# Mutating a minibinder against a BlaI/MecI/CopY family regulator

The starting design is a 94-residue minibinder that lays a β-sheet and its first helix against a BlaI/MecI/CopY family transcriptional regulator from Verrucomicrobium. Nothing here is measured: every structure and every effect on binding is a computer prediction.

Target: MKRKLHELSRRERQIMELILVKGSASAAEVEAGIPDAPSYSAIRALLRILEEKGHLKHREEGGRYVYEPIEAPQTASRSALQQVVKTFFGGSLADAVAAFVDDKDGDLSSDELKRLEDIIKKAGKPGSEPRAS

Starting design: DAVVYEADENLRAIIRREGRRVTVTFLYYKEGYLLINIFNLKGEEREYGLLGIKLFLIGAERKRGIDKKKIRKFGKEIFKEIRKEEKEIEEEEQ

Modelled complex:
């Protein structure tokens, strides 16, 4: 929801993909890593734009900025699961469970099904009303 | 470094190991950017990650524009890579 890669320019996407693959990069590392790179000053401007758009953050290392993705590998898997359910299943737990069961060809144990339902329920309703009864 | 798998022009997965963590990042340009992380942790965090990947692949398969055969191969490659990385982590702990 917060990140919309389809709204990025071609150069912005090149930079994002490079940083996601490397984990982090300085402007110099971005320049070295992109074939037919734009000027160094253009790369710095694009990095600033990506930071302003909420895709990157920076830290200072030895007097230079090193850029890394916001919420990259430290994002909790529960949040990612919630995003998948919202993106592909309309936020519907029932639809996500049904799709998973259908894909497994009925090869789920009762323990696995119960665990799946609990995981999806817990992930999909962080502020739900208390249950009736 | 990362290992990259591609289903088609609009869908890639970046699998990265950082010490004892394995992350999977999906780049799905038609539906935006989606990040799914799997950590080498016991319990729920690993299960959330694996389930997230499975549901992502099911959802992507249901969307028109990705061949069913390609998405199934893509999924197999991803899970094989995750298992490989987890096995290497376990061996290093011995």

The binder's sheet covers the target's Arg13, Glu17, Leu20 and Val21. Its first helix sets Tyr48, Leu51, Leu55, Phe56 and Ile58 into a largely hydrophobic target surface that includes Leu81, Val84, Phe88, Phe89, Phe100 and Leu116. All mutations are in the binder, and each design is built on and compared with the running best, initially the starting design.

## p.Tyr33Ile/p.Phe39Thr

Q: What happens when two aromatics in the fourth strand become smaller, branched residues?

A: Computed binding is about unchanged. Tyr33 only grazes the target's Leu5, whereas Ile33 rests on its Met16. Position 39 trades ring contact with the target's Pro73 and Gln74 for hydrogen bonds to its Thr75 backbone and Ser77. These gains and losses may cancel, and neither mutation is kept.

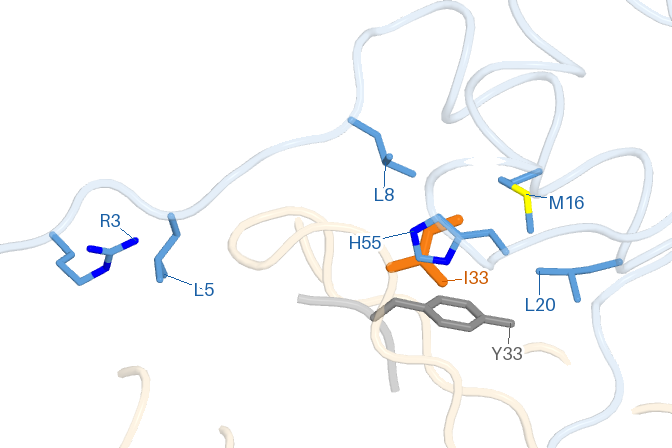
p.Tyr33Ile near the target's Leu5 and Met16, with the old side chain gray, the new one orange and target residues blue. In every panel, a dashed line is a polar contact in that particular model; the description keeps to bonds found in a majority of the models.

## p.Phe39Tyr/p.Lys54Ser

Q: What about adding a hydroxyl at 39 and shortening the lysine at 54?

A: The predicted effect is neutral. The ring at 39 moves from the target's Pro73 and Gln74 to its Thr75 and Ala76. In the first helix, Ser54 still touches the target's Phe100, as lysine does, so both positions keep a partner. The starting design stays.

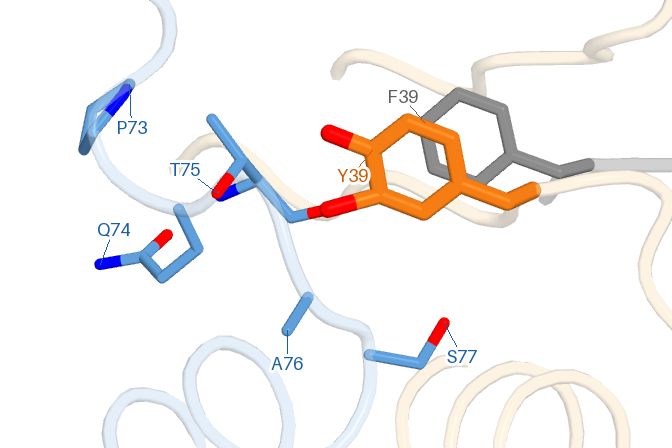
p.Phe39Tyr beside target residues Pro73 to Ser77.

## p.Asn37Val

Q: How does a nonpolar side chain fare at strand position 37?

A: This design is predicted to bind about as well as the running best. Asn37 brushes the target's Ala72 and Ala80, while valine settles against Ala80, a natural partner for its methyl groups. However, the binder's Tyr48 loses the target's Leu81, which may offset that. The mutation is not kept.

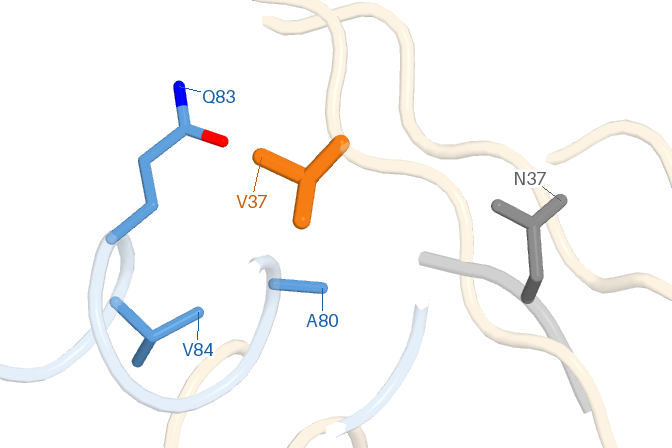
p.Asn37Val near the target's Ala80, Gln83 and Val84, with the old binder overlaid on the new pose.

## p.Tyr29Lys/p.Asn37Val

Q: And if that valine comes with a lysine in the third strand?

A: Computed binding holds level. Tyr29 lies against the target's Arg13 and hydrogen-bonds to its Glu17, while Lys29 finds no lasting partner. Val37 again meets the target's Ala80. The tyrosine's contacts seem dispensable in this setting, and the running best stands.

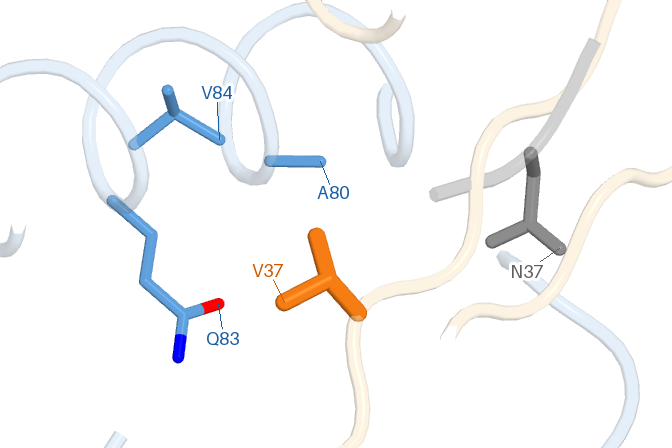
p.Asn37Val with the target's Ala80, Gln83 and Val84, the old binder superimposed on the new pose.

## p.Leu35Ala/p.Tyr48Leu

Q: What follows from trimming both strand position 35 and helix position 48?

A: Predicted binding hardly moves. Position 35 is peripheral as either residue. Tyr48 spans the target's Ser77, Arg78, Leu81 and Ile119, whereas leucine reaches only Ser77 and Arg78. A medium-sized hydrophobic residue apparently suffices here, but the pair is not adopted.

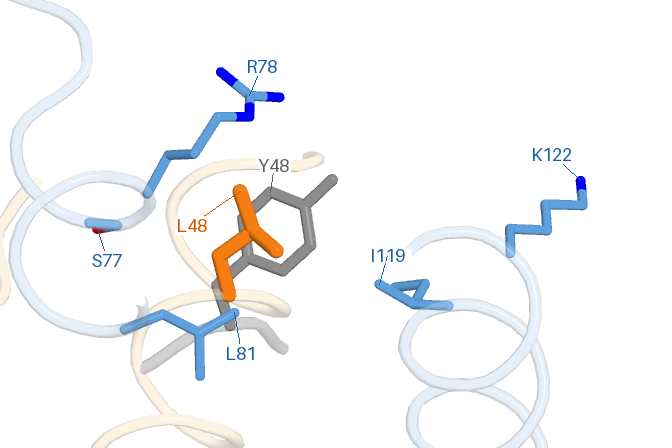
p.Tyr48Leu among the target's Ser77, Arg78, Leu81 and Ile119.

## p.Leu35Tyr/p.Tyr48Ala

Q: What if the same positions take tyrosine and alanine?

A: The design is predicted to bind worse and is set aside. Tyr35 merely skims the target's Thr87, Ala48 retains only its Ser77, and the binder shifts position. Alanine may be too small to fill a space that leucine can, although the mutation at 35 could share the blame.

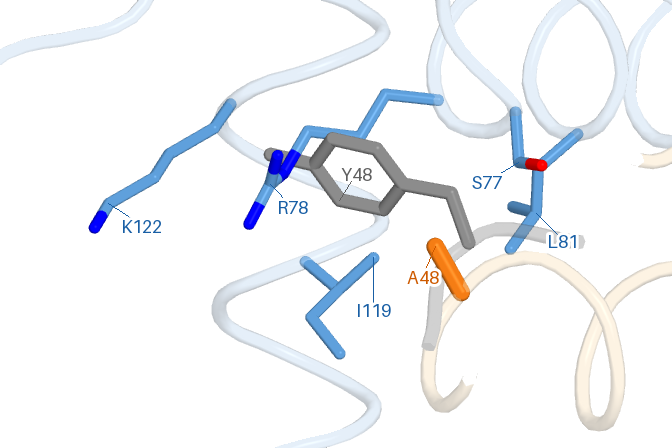
p.Tyr48Ala facing the target's Ser77, Arg78, Leu81 and Ile119.

## p.Glu47Ile

Q: What comes of exchanging an acid in the first helix for isoleucine?

A: Computed binding goes up, making this the running best. Glu47 forms a salt bridge with the target's Arg115. Isoleucine gives that up but nestles among its Glu112, Arg115, Leu116 and Ile119. The binder resettles, and its Arg46 pairs with the target's Glu112. The site probably offers more to a hydrophobic side chain than to a charge.

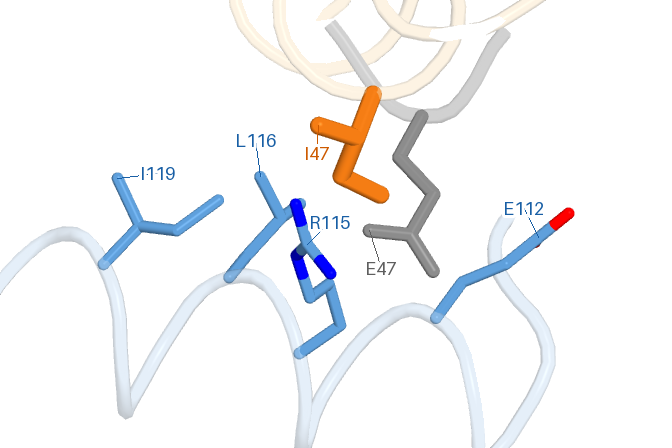
p.Glu47Ile with the target's Glu112, Arg115, Leu116 and Ile119.

## p.Tyr29Ala/p.Leu51Gly

Q: What is the effect of cutting back side chains in both sheet and helix?

A: The predicted effect is negligible. Ala29 gives up tyrosine's contacts with the target's Ser9 and Arg13. Leu51 fits against the target's Leu81, Phe100 and Leu116, and glycine preserves little of that. The lost contacts do not explain such tolerance. Neither mutation goes forward.

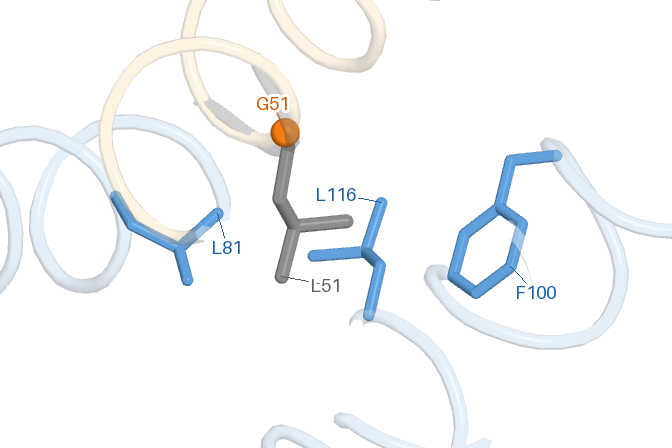
p.Leu51Gly opposite the target's Leu81, Phe100 and Leu116.

## p.Tyr29Ile/p.Leu35Asn

Q: How do isoleucine at 29 and asparagine at 35 perform together?

A: They are predicted to strengthen binding, and both join Ile47 in the running best. Position 29 moves from the target's Ser9 and Arg13 to its His6, Ser9 and Arg10. Asn35 loses leucine's faint contact with the target's Thr87, while the binder's Leu27 gains the target's Arg13 and Met16. The sheet may sit more snugly, but neither mutation can be credited alone.

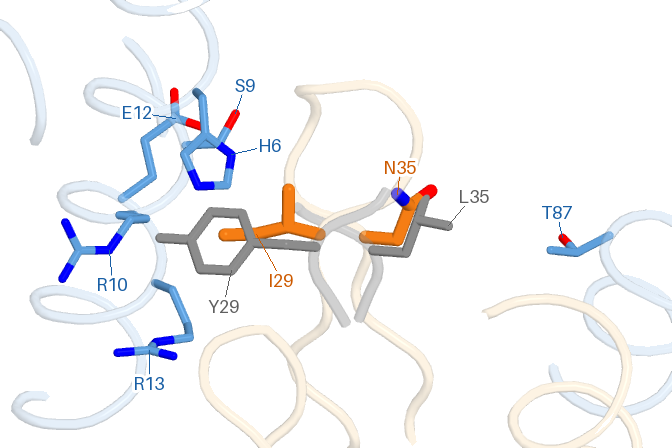
p.Tyr29Ile/p.Leu35Asn with the target's His6, Ser9, Arg10, Arg13 and Thr87.

## p.Glu9Gln/p.Glu45Leu

Q: What happens when two glutamates lose their charge?

A: Computed binding goes down, so both are dropped. Loop residue 9 keeps its backbone hydrogen bond to the target's Arg13. In the first helix, Glu45 hydrogen-bonds to the backbone of the target's Ser77 and Arg78 and forms a salt bridge with Arg78. Leucine only leans on the target's Gln74 and Arg78, making those lost polar bonds the likelier cause.

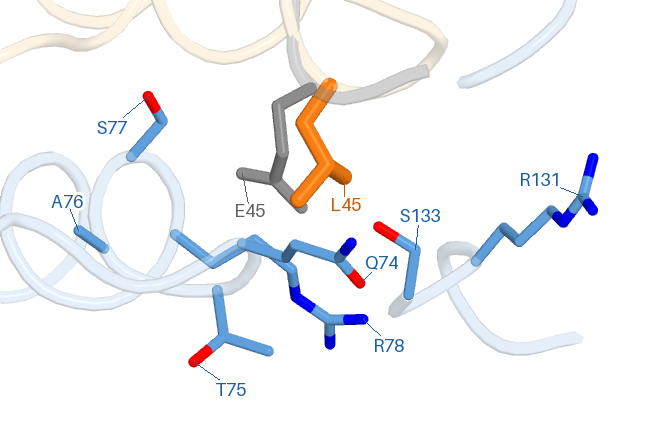
p.Glu45Leu beside target residues Gln74 to Arg78.

## p.Lys30Leu/p.Phe56Arg

Q: What if a strand lysine turns hydrophobic and a helix phenylalanine turns charged?

A: The predicted effect is strongly negative, and the pair is discarded. Leu30 loses lysine's hydrogen bond to the backbone of the target's Thr87. Arg56 still lies against the target's Val84 and Phe88, but brings a charge to a nonpolar patch, which is plausibly costly. The binder's Glu45 also loses its bonds to the target's Arg78.

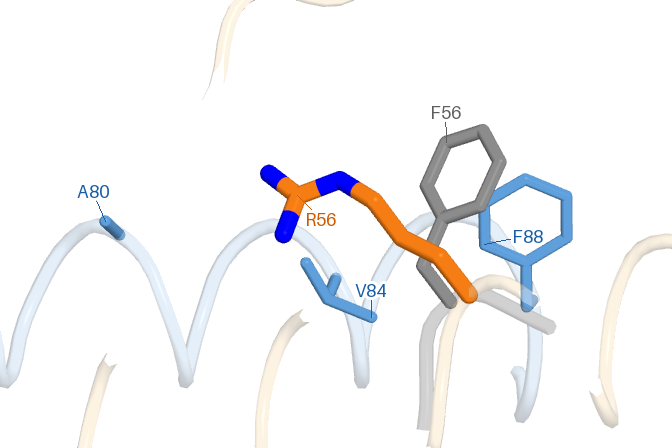
p.Phe56Arg against the target's Ala80, Val84 and Phe88.

## p.Asn40Thr

Q: Does threonine at strand position 40 make a difference?

A: Predicted binding stays much the same, and the mutation is not retained. Both residues hydrogen-bond to the target's Ser77 through their backbone, which may explain the tolerance. Elsewhere, the binder's Ile58 gains the target's Phe89, while its Lys30 lets go of the target's Thr87.

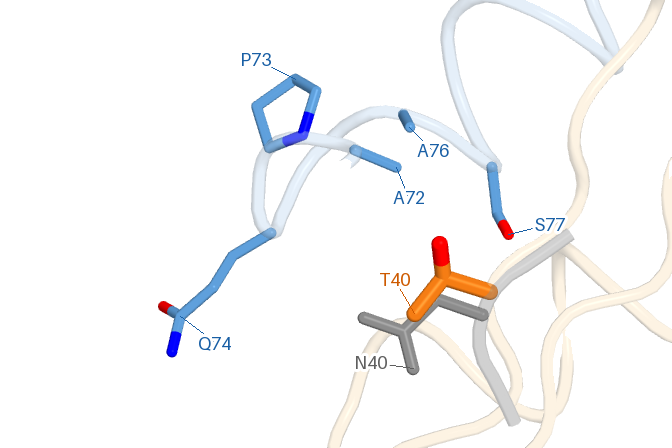
p.Asn40Thr near the target's Gln74, Ala76 and Ser77.

## p.Phe56Tyr/p.Phe79Tyr

Q: What do hydroxyls on two helical phenylalanines do?

A: They are predicted to weaken binding and are left behind. Position 56 keeps the target's Val84 and Phe88, and position 79, in the second helix, keeps its Asp107 and Leu108. Several sheet contacts fade. Burying a hydroxyl may carry a cost, which would agree with the arginine result at 56, but the contacts give no clear cause.

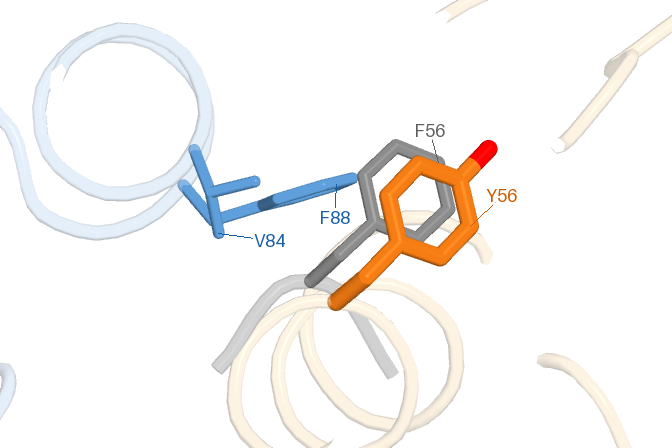
p.Phe56Tyr against the target's Val84 and Phe88.

## p.Arg46Tyr/p.Ile47Leu

Q: How do tyrosine and leucine fare as neighbours in the first helix?

A: Computed binding shows no real change, so the running best remains. Tyr46 loses arginine's salt bridge with the target's Glu112. Leu47 also leaves Glu112 but still covers the target's Arg115, Leu116 and Ile119. This suggests that hydrophobicity at 47 matters more than exact shape, and that the bridge is expendable.

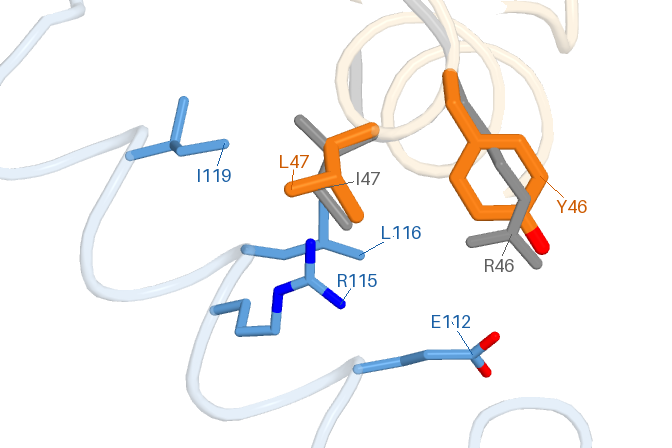
p.Arg46Tyr/p.Ile47Leu with the target's Glu112, Arg115, Leu116 and Ile119.

## p.Tyr28Arg

Q: What does arginine do in place of the third strand's Tyr28?

A: The design is predicted to bind far worse and is not kept. Either residue only skirts the target's Thr87 and Phe88, so direct contacts do not explain the drop. The binder's Glu9 and Arg12 lose the target's Arg13, and its Leu27 loses the target's Met16. Perhaps the tyrosine helps hold the sheet in place.

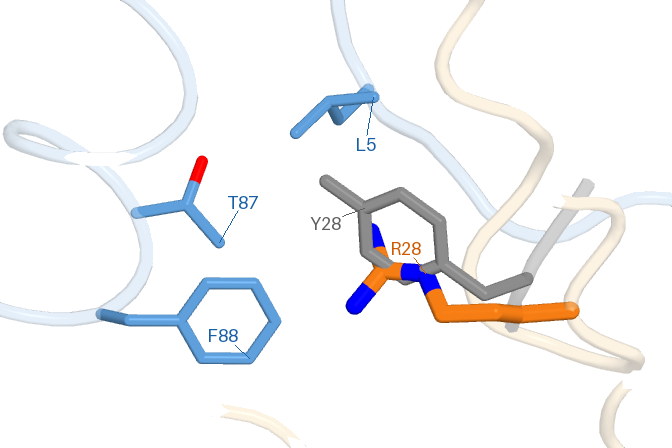
p.Tyr28Arg near the target's Leu5, Thr87 and Phe88.

## p.Phe39Thr/p.Arg46His

Q: What results from threonine at 39 together with histidine at 46?

A: Computed binding falls sharply, and both are dropped. Phe39 now rests on the target's Ala80, a contact threonine loses, and His46 gives up the salt bridge to the target's Glu112. Since Tyr46 loses that bridge without a net penalty, position 39 is the stronger suspect. Thr39 is tolerated in the starting design, but there the ring it replaces sits elsewhere.

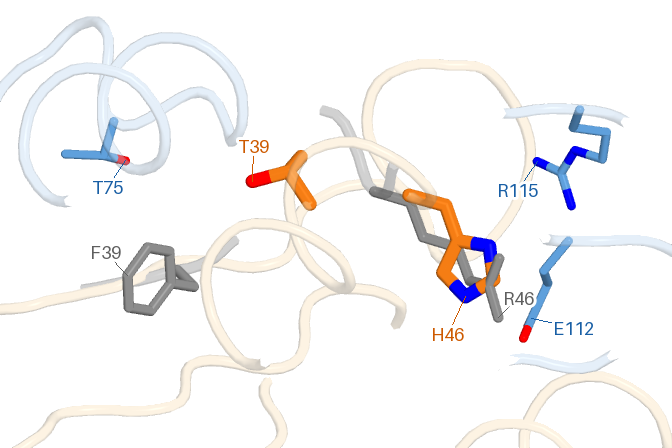
p.Phe39Thr/p.Arg46His with the target's Thr75, Glu112 and Arg115, the old binder overlaid on the new pose.

## p.Phe39Ser/p.Ile58Val

Q: What about serine at 39 with a shorter side chain at helix position 58?

A: The pair is predicted to weaken binding greatly and goes no further. Val58 preserves isoleucine's contacts with the target's Ala99 and Asp103. Ser39 leaves the target's Ala80 and finds no stable replacement, while sheet contacts with the target's Arg13 slip. This again suggests that the current arrangement needs the ring at 39, though the mutations are not separated.

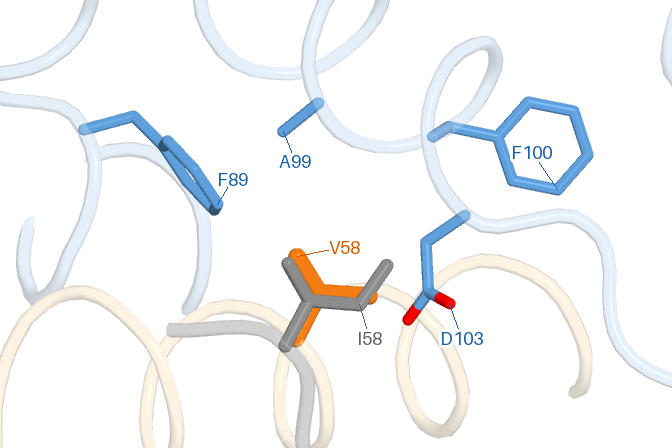
p.Ile58Val among the target's Phe89, Ala99, Phe100 and Asp103.

## p.Asn37Val/p.Asn40Thr

Q: What happens when both of these fourth-strand asparagines are replaced at once?

A: The predicted effect is positive, and this becomes the running best. Val37 lies only lightly against the target's Ala80. Thr40 keeps the backbone hydrogen bond to the target's Ser77 and adds a side-chain one. The binder's Tyr48, Lys54 and Ile58 gain the target's Leu81, Asp107 and Phe89, respectively. Each mutation alone is neutral, valine on an earlier background, so they may cooperate. Both are β-branched, a shape that suits strands.

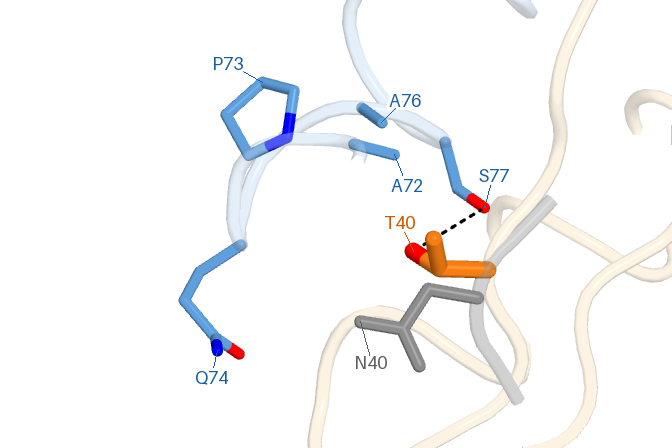
p.Asn40Thr alongside the target's Gln74, Ala76 and Ser77.

## p.Phe39Tyr/p.Arg83Gln

Q: How does tyrosine at 39 fare with glutamine in the second helix?

A: This design is predicted to bind worse, and the running best is unchanged. Tyr39 stays on the target's Ala80. Gln83, however, loses arginine's salt bridge with the target's Glu112 and its hydrogen bond to the target's Asp107 backbone. Losing a positive charge beside this acidic stretch is the likelier cause, though the added hydroxyl may contribute.

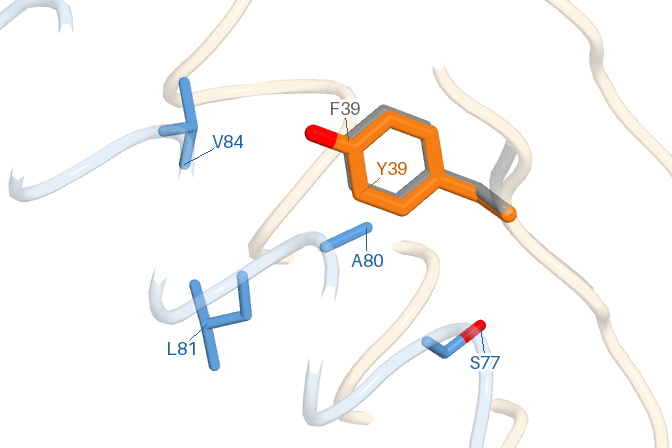
p.Phe39Tyr near the target's Ser77, Ala80, Leu81 and Val84.

## The best design overall

The best design carries p.Tyr29Ile/p.Leu35Asn/p.Asn37Val/p.Asn40Thr/p.Glu47Ile. It is predicted to bind far better than the starting design, with a confidently modelled interface.

Final design: DAVVYEADENLRAIIRREGRRVTVTFLYIKEGYLNIVIFTLKGEERIYGLLGIKLFLIGAERKRGIDKKKIRKFGKEIFKEIRKEEKEIEEEEQ

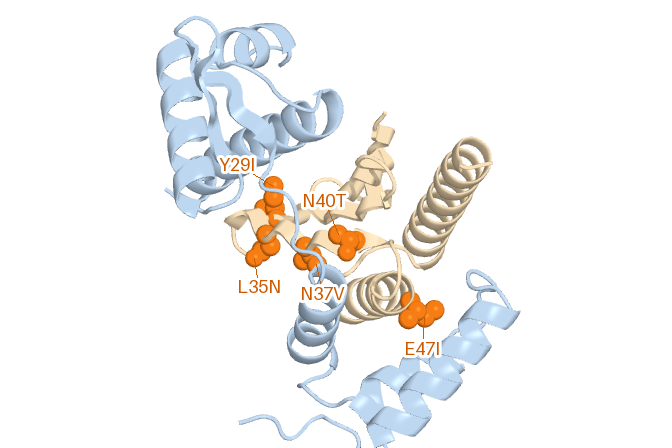
The whole final complex, with the target pale blue, the binder pale orange and side chains that differ from the start as orange spheres.

## What this target wants from a binder

The predictions favor a hydrophobic face on the binder's first helix. Position 47 suits isoleucine or leucine against the target's Leu116 and Ile119, position 48 a sizeable residue near its Arg78 and Leu81, and position 56 phenylalanine against its Val84 and Phe88. The binder's Leu51, Leu55 and Ile58 complete this face, although a design with glycine at 51 holds level.

Around that face, the predictions favor matched polar partners: the binder's Glu45 for the target's Ser77 and Arg78, and its Arg83 for the target's Asp107 and Glu112. In the sheet, they favor keeping Tyr28, with Leu27 over the target's Met16 and Leu20 and Phe39 on its Ala80. Ile29 with Asn35, and Val37 with Thr40, are supported as pairs.

The clearest thing to avoid is arginine at 28. Designs with arginine or tyrosine at 56, alanine at 48, leucine at 45, glutamine at 83, or a small polar residue at 39 once the ring sits on the target's Ala80 are also predicted to bind worse, though each of those mutations comes with a second.